# Editing a nanobody against a Methanocella transcriptional regulator

The target, a transcriptional regulator from Methanocella or one domain of it: MAEATVEELAGYVSGSVKRKQIVDVLNKNGSETFEALGKLTRTPRNMLEKVLKDMLEKGVIKKQNDAYALTENGVAVVNVLHSMR

The starting nanobody, numbered sequentially along its chain: QVQLVESGGGLVQTGGSLRLSCAASGRTISTESMGWFRQAPGKEREFVSSILGKLGVTFYANSVKGRFTISRDNAKNTVYLQMNSLKAEDTAVYYCAALRPGVYQFYDPSFYEYWGQGTQVTVSS

In silico complex, binder last:
């Protein structure tokens, strides 16, 4: 399976308000728990579960125990999104 | 002001283990991001492992994944690198480093602001 480019992942993230909010929180804070992400992005549990699962599968974030953080690709996506301003 | 001191390096045979320590002073590491890098002669310093933020999410270079484990002891203000199943290719000077606050480019040495002086690890067959 060919890996998605950083540009493709940037489009994936920017195409969703919630995905962008989650990336921005993790970029600002380094890592957050599921509960903290829900509070900080004002996202209901069921929606947050689905969004995070998809972002994990895309390789933008990593989960370790109860904590989420940006992967190397996730950090690169932030750089792309910030440079598009 | 911030000082990082590595220890625990040495000579070990292939398949052996070592545990590196990085004692920090001048900064509390319990909420900070720390990394391990290594540099073999004639090569660039390369990412080995990191532990990010208060929640301690860990990352590993593919070449060490499953063999190395990063951890920290907040009471001792110390970061560790447990290195198992060592290979000749792991021979290098190992450096501990502190990531700049507020950035999370954990794989990129240019984003680390404080560095230890290094500890030599030599893996012989």

All complexes here are computer models, and every binding outcome is a prediction drawn from them rather than a measurement.

## CDR3 and CDR2 against the target's helix and strands

If Y107K is made in the binder's CDR3, would you expect a stronger or weaker binder?

Result: Much weaker, by prediction. The binder's Y107 rests against E72 and V75 on a target helix, while the lysine candidate has no reliable modeled pose. Lysine could in principle pair with E72, but its thin, charged chain seems a poor substitute for a ring covering nonpolar V75.

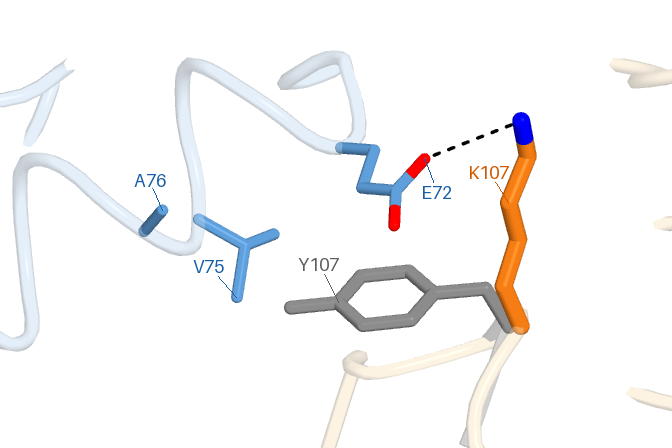
Y107K near target E72, V75 and A76, with the old side chain gray, the new one orange and target residues blue. Only one of the repeated predictions is pictured each time, with dashes for its possible hydrogen bonds; the discussion ignores those that don't recur across predictions.

Does the G56P+T58P candidate, edited in CDR2, gain or lose predicted affinity?

Result: It loses a great deal. The starting binder's G56 backbone hydrogen-bonds to target Q64, and T58 bonds through its backbone to K62 and Q64, with a further bond to Q64. The candidate cannot be placed with confidence. Proline lacks a backbone NH and may disrupt this pairing, though neither edit can be blamed individually.

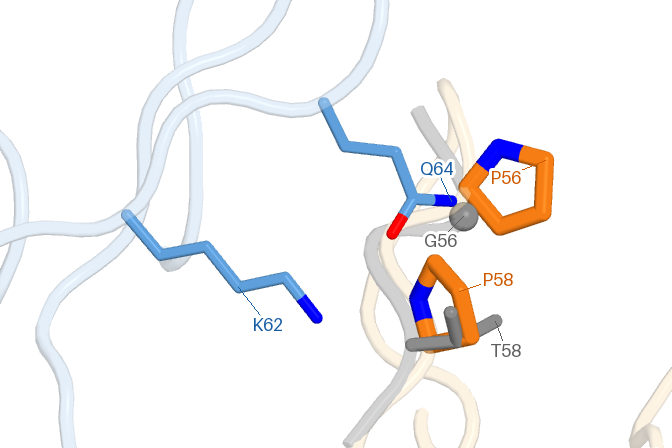
G56P+T58P overlaid on the earlier pose, beside target K62 and Q64.

Is V57H, also in CDR2, predicted to weaken or strengthen the binder's grip?

Result: It weakens the predicted grip sharply. The binder's V57 nestles against K62, Q64 and A69 on the target's strands. With histidine, no dependable pose emerges, suggesting that the larger, more polar ring fits this spot badly.

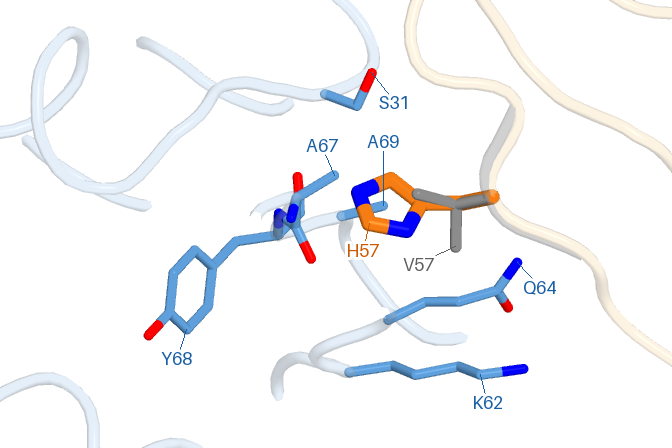
V57H overlaid on the earlier pose, among target residues including K62, Q64 and A69.

With F59I in CDR2, would you expect stronger or weaker binding?

Result: Far weaker in the model. The binder's F59 lies against target K62 and T71, whereas the isoleucine candidate's placement is uncertain. Isoleucine is still hydrophobic, but it probably lacks the reach and flat face of the ring.

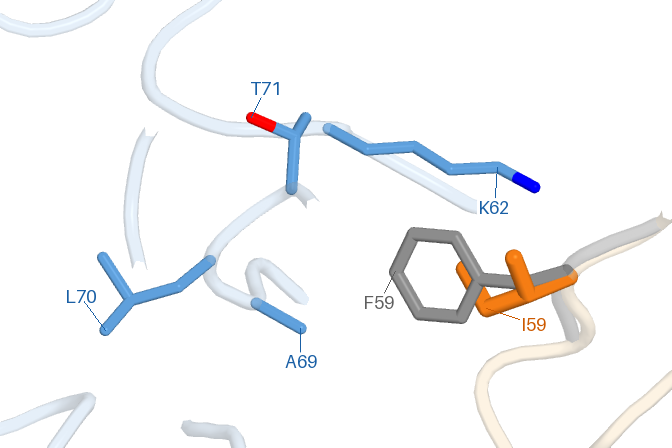
F59I overlaid on the earlier pose, near target K62, A69, L70 and T71.

Does F59V gain or lose computed affinity for the target?

Result: It loses heavily. Again, no trustworthy pose replaces the ring's contacts with target K62 and T71. Valine and isoleucine both branch right next to the backbone, and together they suggest that hydrophobicity alone is insufficient here.

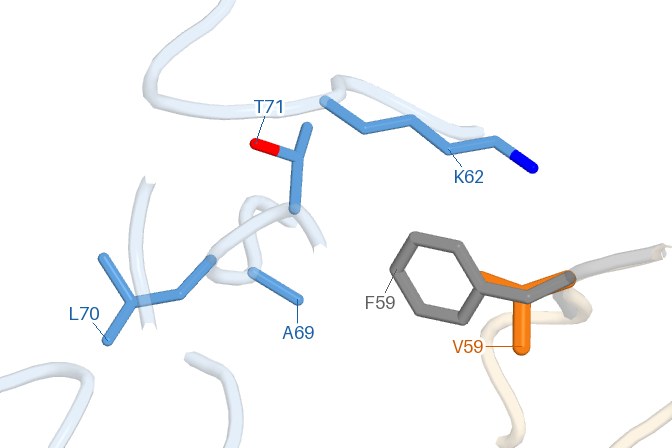
F59V overlaid on the earlier pose, near target K62, A69, L70 and T71.

Should L55I in CDR2 loosen or tighten the modeled grip?

Result: It loosens the modeled grip greatly. The binder's L55 touches S31 and E32 in a target loop and A67 on a strand, but the isoleucine candidate finds no convincing pose. The two residues are isomers, so shape is the likely cause: isoleucine branches one carbon closer to the backbone.

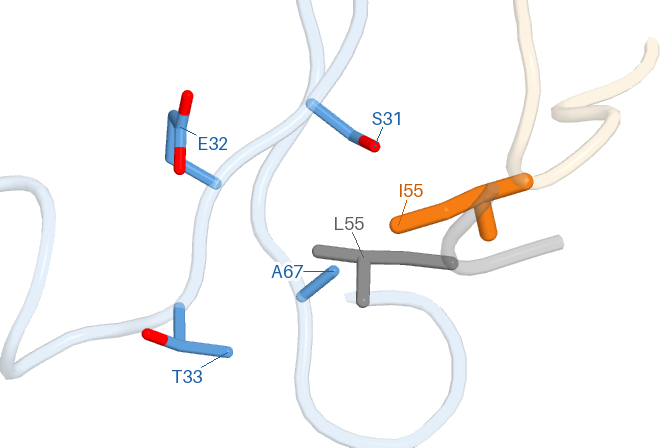
L55I beside target S31, E32, T33 and A67.

If T58P+F59W is made, is the predicted binder stronger or weaker?

Result: Much weaker, as predicted. The binder's T58 supplies hydrogen bonds to target K62 and Q64, and F59 covers K62 and T71. This candidate has no well-defined pose. Proline could break the bonds or tryptophan could crowd the site, and the pair cannot tell these apart.

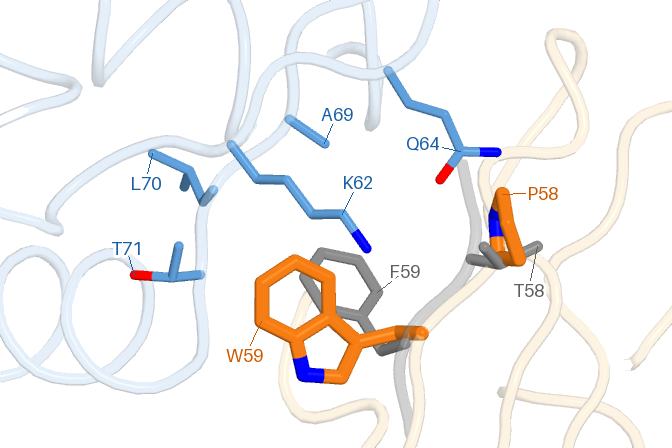
T58P+F59W overlaid on the earlier pose, near target residues including K62, Q64 and T71.

Does the G56D candidate gain or lose predicted affinity?

Result: It gains predicted affinity, and G56D is carried into the best design so far. The binder's D56 keeps the backbone hydrogen bond that glycine makes to target Q64, while V57 loses its contact with Q64. These contacts do not explain the gain. Aspartate may favor a useful turn in CDR2.

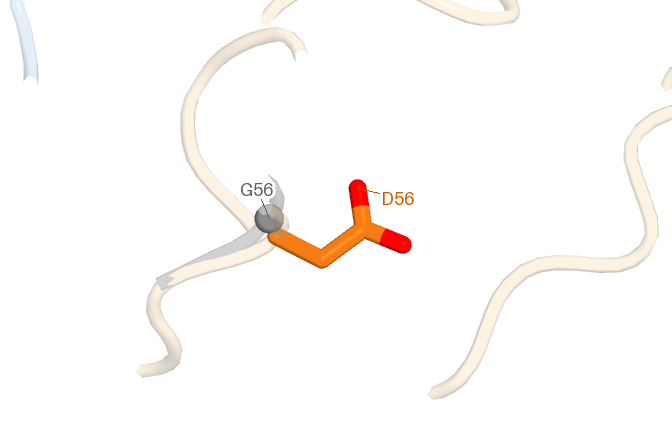
G56D, with no target residue close enough to be drawn.

## The helix-facing patch and the CDR2 turn

Does F106W in CDR3 weaken or strengthen the computed grip?

Result: Neither; the computed grip is essentially unchanged, and the edit is not kept. The binder's F106 touches target T71 and E72, and the larger tryptophan also reaches L70 and V75. Meanwhile, the binder's F59 loses contact with T71, which may offset the wider coverage.

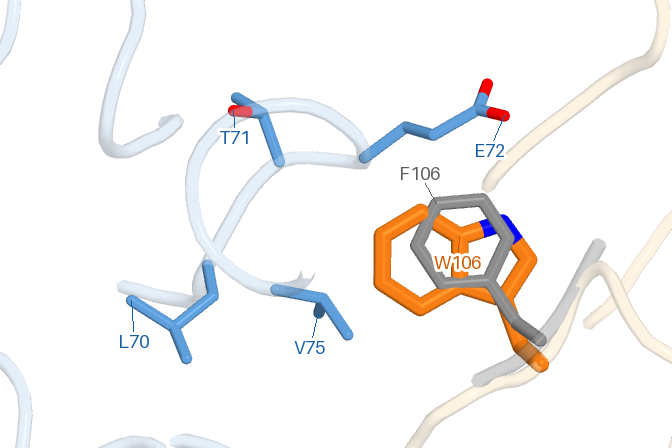
F106W against target L70, T71, E72 and V75.

If Y107M is added to the best design so far, would you expect a stronger or weaker binder?

Result: Far weaker, by prediction. The binder's Y107 covers target E72 and V75, and the methionine candidate has no secure placement. In this setting, a flexible nonpolar chain apparently does no better than lysine at replacing the ring.

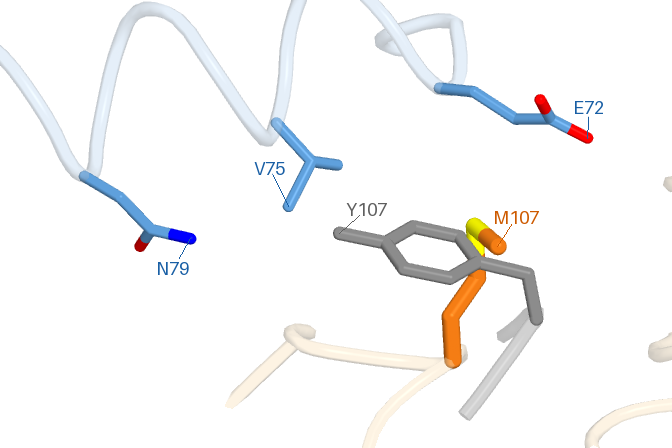
Y107M near target E72, V75 and N79.

Does G53P in CDR2 gain or lose modeled affinity?

Result: It gains modeled affinity, so the best design so far now carries G53P+G56D. The binder's G53 has no steady target contact, and proline only grazes target S31. The binder's V57 regains Q64, but F59 loses T71 and Y104 loses its hydrogen bond to the N29 backbone. With such mixed changes, the benefit may come from proline stiffening the loop.

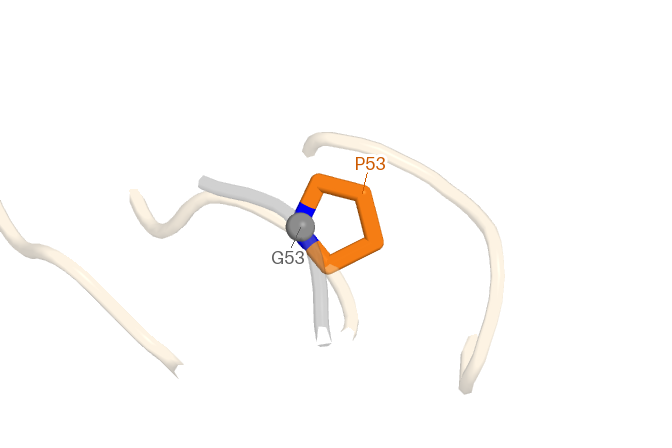
G53P, with no target residue near enough to be shown.

With P53 in place, is Y107M predicted to weaken or strengthen the grip?

Result: It again weakens the predicted grip severely. The binder's Y107 now touches only target E72, yet replacing it leaves the pose unresolved. The change in CDR2 does not appear to make up for losing this ring.

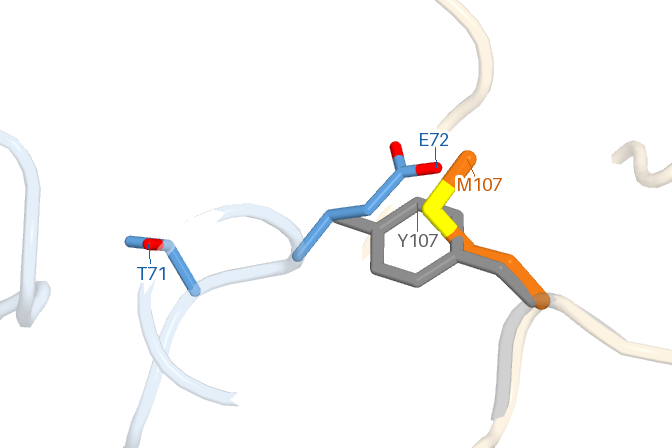
Y107M overlaid on the earlier pose, near target T71 and E72.

If D56S is made, would you expect stronger or weaker binding?

Result: Much weaker in the model. The backbone hydrogen bond from binder position 56 moves from target Q64 to N65, and the binder's L55 also bonds to N65 through its backbone. At the same time, L55 loses S31 and V57 loses A69. The loop seems to shift, trading useful packing for hydrogen bonds that do not compensate.

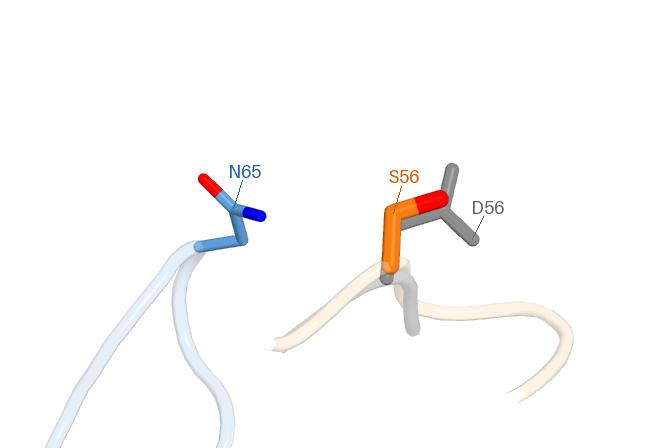
D56S beside target N65.

Does the F106W+Y107M candidate gain or lose computed affinity?

Result: It gains computed affinity, and both edits join the best design so far. The binder's W106 extends phenylalanine's contacts with target T71 and E72 to L70 and V75, and M107 touches V75 as well as E72. The binder's Y104 gains K28 and recovers its bond to the N29 backbone, while Q105 loses V75.

Y107M alone fares badly on this same background, so its effect depends on W106. F106W alone is neutral, though that comparison comes before G53P. Plausibly, tryptophan supplies the broad aromatic surface while flexible methionine fits in beside it.

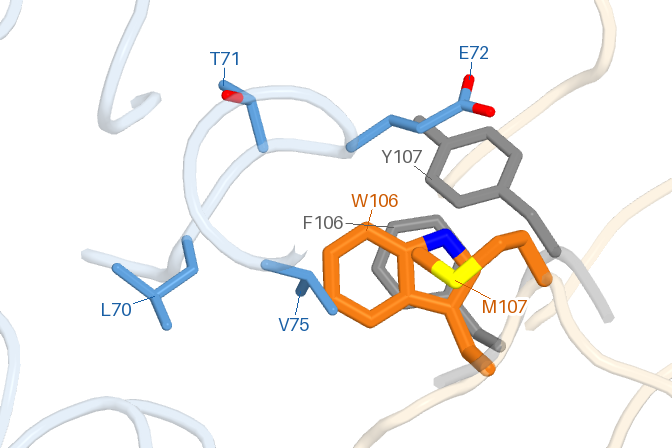
F106W+Y107M against target L70, T71, E72 and V75.

## The binder's periphery and the CDR2 contact surface

Is T31K+F111Y, in the binder's CDR1 and CDR3, expected to loosen or tighten the grip?

Result: Neither; the expected grip is about the same, and the edits are left out. Neither position makes steady contact with the target before or after, which probably explains why the added charge and hydroxyl matter so little together.

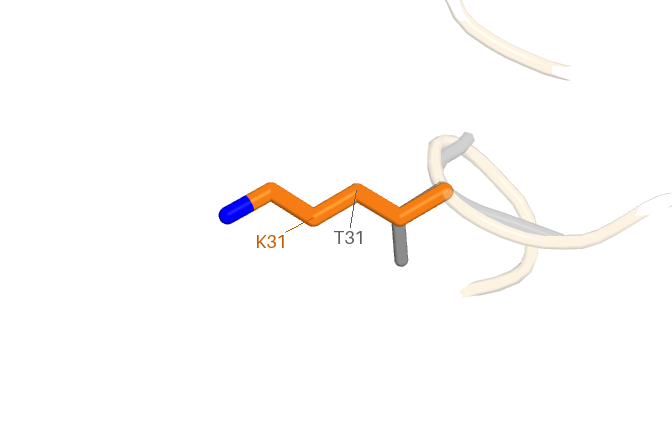
T31K, with no target residue within drawing range.

With V57M, is the predicted binder stronger or weaker?

Result: Far weaker, as predicted. The binder's V57 still sits against target K62, Q64 and A69, and the methionine candidate yields no credible pose. Since both polar histidine and nonpolar methionine fare poorly, the site appears to need valine's compact shape.

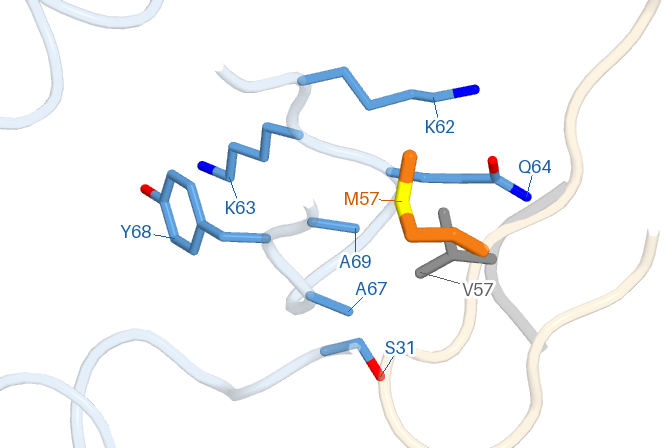
V57M overlaid on the earlier pose, among target residues including K62, Q64 and A69.

Does L55N gain or lose modeled affinity?

Result: Neither; modeled affinity is roughly unchanged, and leucine stays. The binder's L55 touches target S31, E32, T33 and A67. Asparagine keeps A67 and hydrogen-bonds to S31, while the backbones of binder residues 55 and 56 bond to N65. Polar bonds seem to make up for lost packing. Asparagine also branches where leucine does, which may explain why it is tolerated and isoleucine is not.

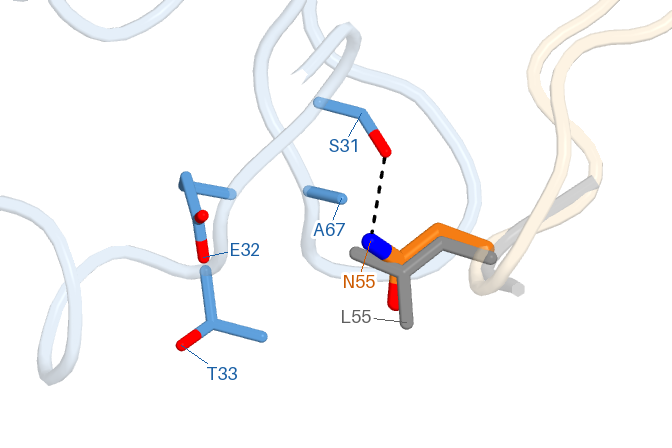
L55N beside target S31, E32, T33 and A67.

Does P53T weaken or strengthen the predicted grip?

Result: It weakens the predicted grip drastically. The binder's P53 only brushes target S31, so lost contact hardly explains why the threonine candidate cannot be positioned reliably. Glycine and proline both give a defined pose, suggesting that threonine's branched side chain disturbs the loop's shape.

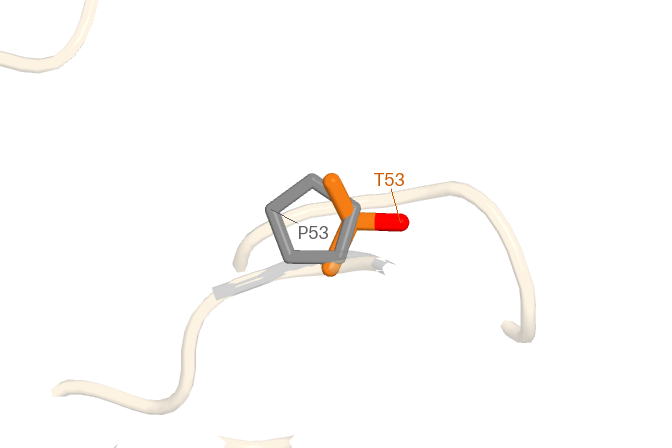
P53T, with no target residue close enough to appear.

If L55I+D56S is made, would you expect a stronger or weaker binder?

Result: Much weaker, by prediction, and neither edit is kept. The binder's L55 spans target S31, E32, T33 and A67, while D56 only skims Q64. The candidate's pose is uncertain. Each edit is also unfavorable alone on an earlier design, so both may contribute.

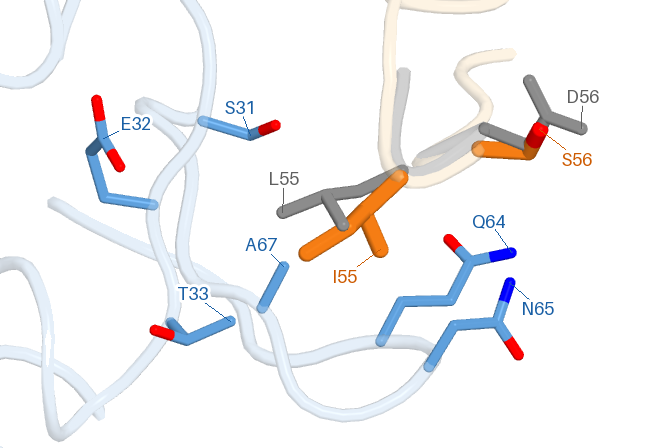
L55I+D56S near target S31, E32, T33, Q64, N65 and A67.

## What this target wants from a binder

The best design overall carries G53P+G56D+F106W+Y107M: QVQLVESGGGLVQTGGSLRLSCAASGRTISTESMGWFRQAPGKEREFVSSILPKLDVTFYANSVKGRFTISRDNAKNTVYLQMNSLKAEDTAVYYCAALRPGVYQWMDPSFYEYWGQGTQVTVSS

It is predicted to bind far better than the starting nanobody, although its modeled interface is only moderately certain.

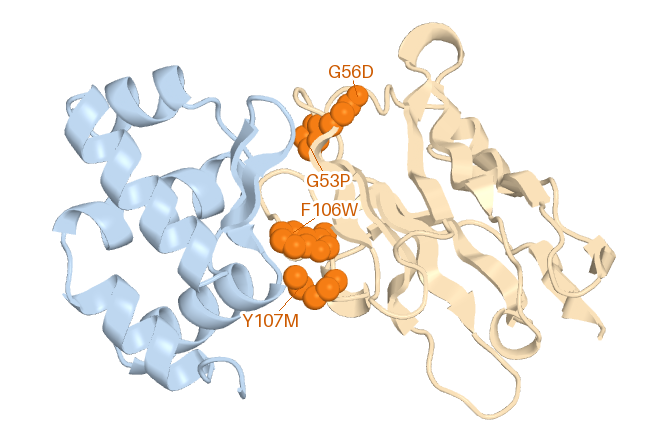
The whole final complex, with the target pale blue, the binder pale orange and side chains that differ from the start as orange spheres.

On the target's strands, the predictions favor a close-fitting CDR2. The binder's T58 hydrogen-bonds to target K62 and Q64, compact V57 sits against K62, Q64 and A69, and aromatic F59 covers K62 and L70. Position 55 suits leucine against the target's S31–T33 loop and A67, with asparagine about as good. P53 and D56 are favored despite little direct contact, probably because they shape the loop.

On the target's L70–V75 patch, the predictions favor broad, largely nonpolar coverage from W106 paired with M107. The binder's Y104 lies along target K28–G30 and bonds to the N29 backbone, Q105 bonds to N79, and L52 touches G30, though these three binder positions remain untested.

The predictions argue against threonine at binder position 53, isoleucine at 55, serine at 56, larger side chains at 57, isoleucine or valine at 59, and the combinations containing proline at 58. They also disfavor replacing Y107 with lysine or methionine while position 106 remains phenylalanine, so those two neighbors are best chosen together.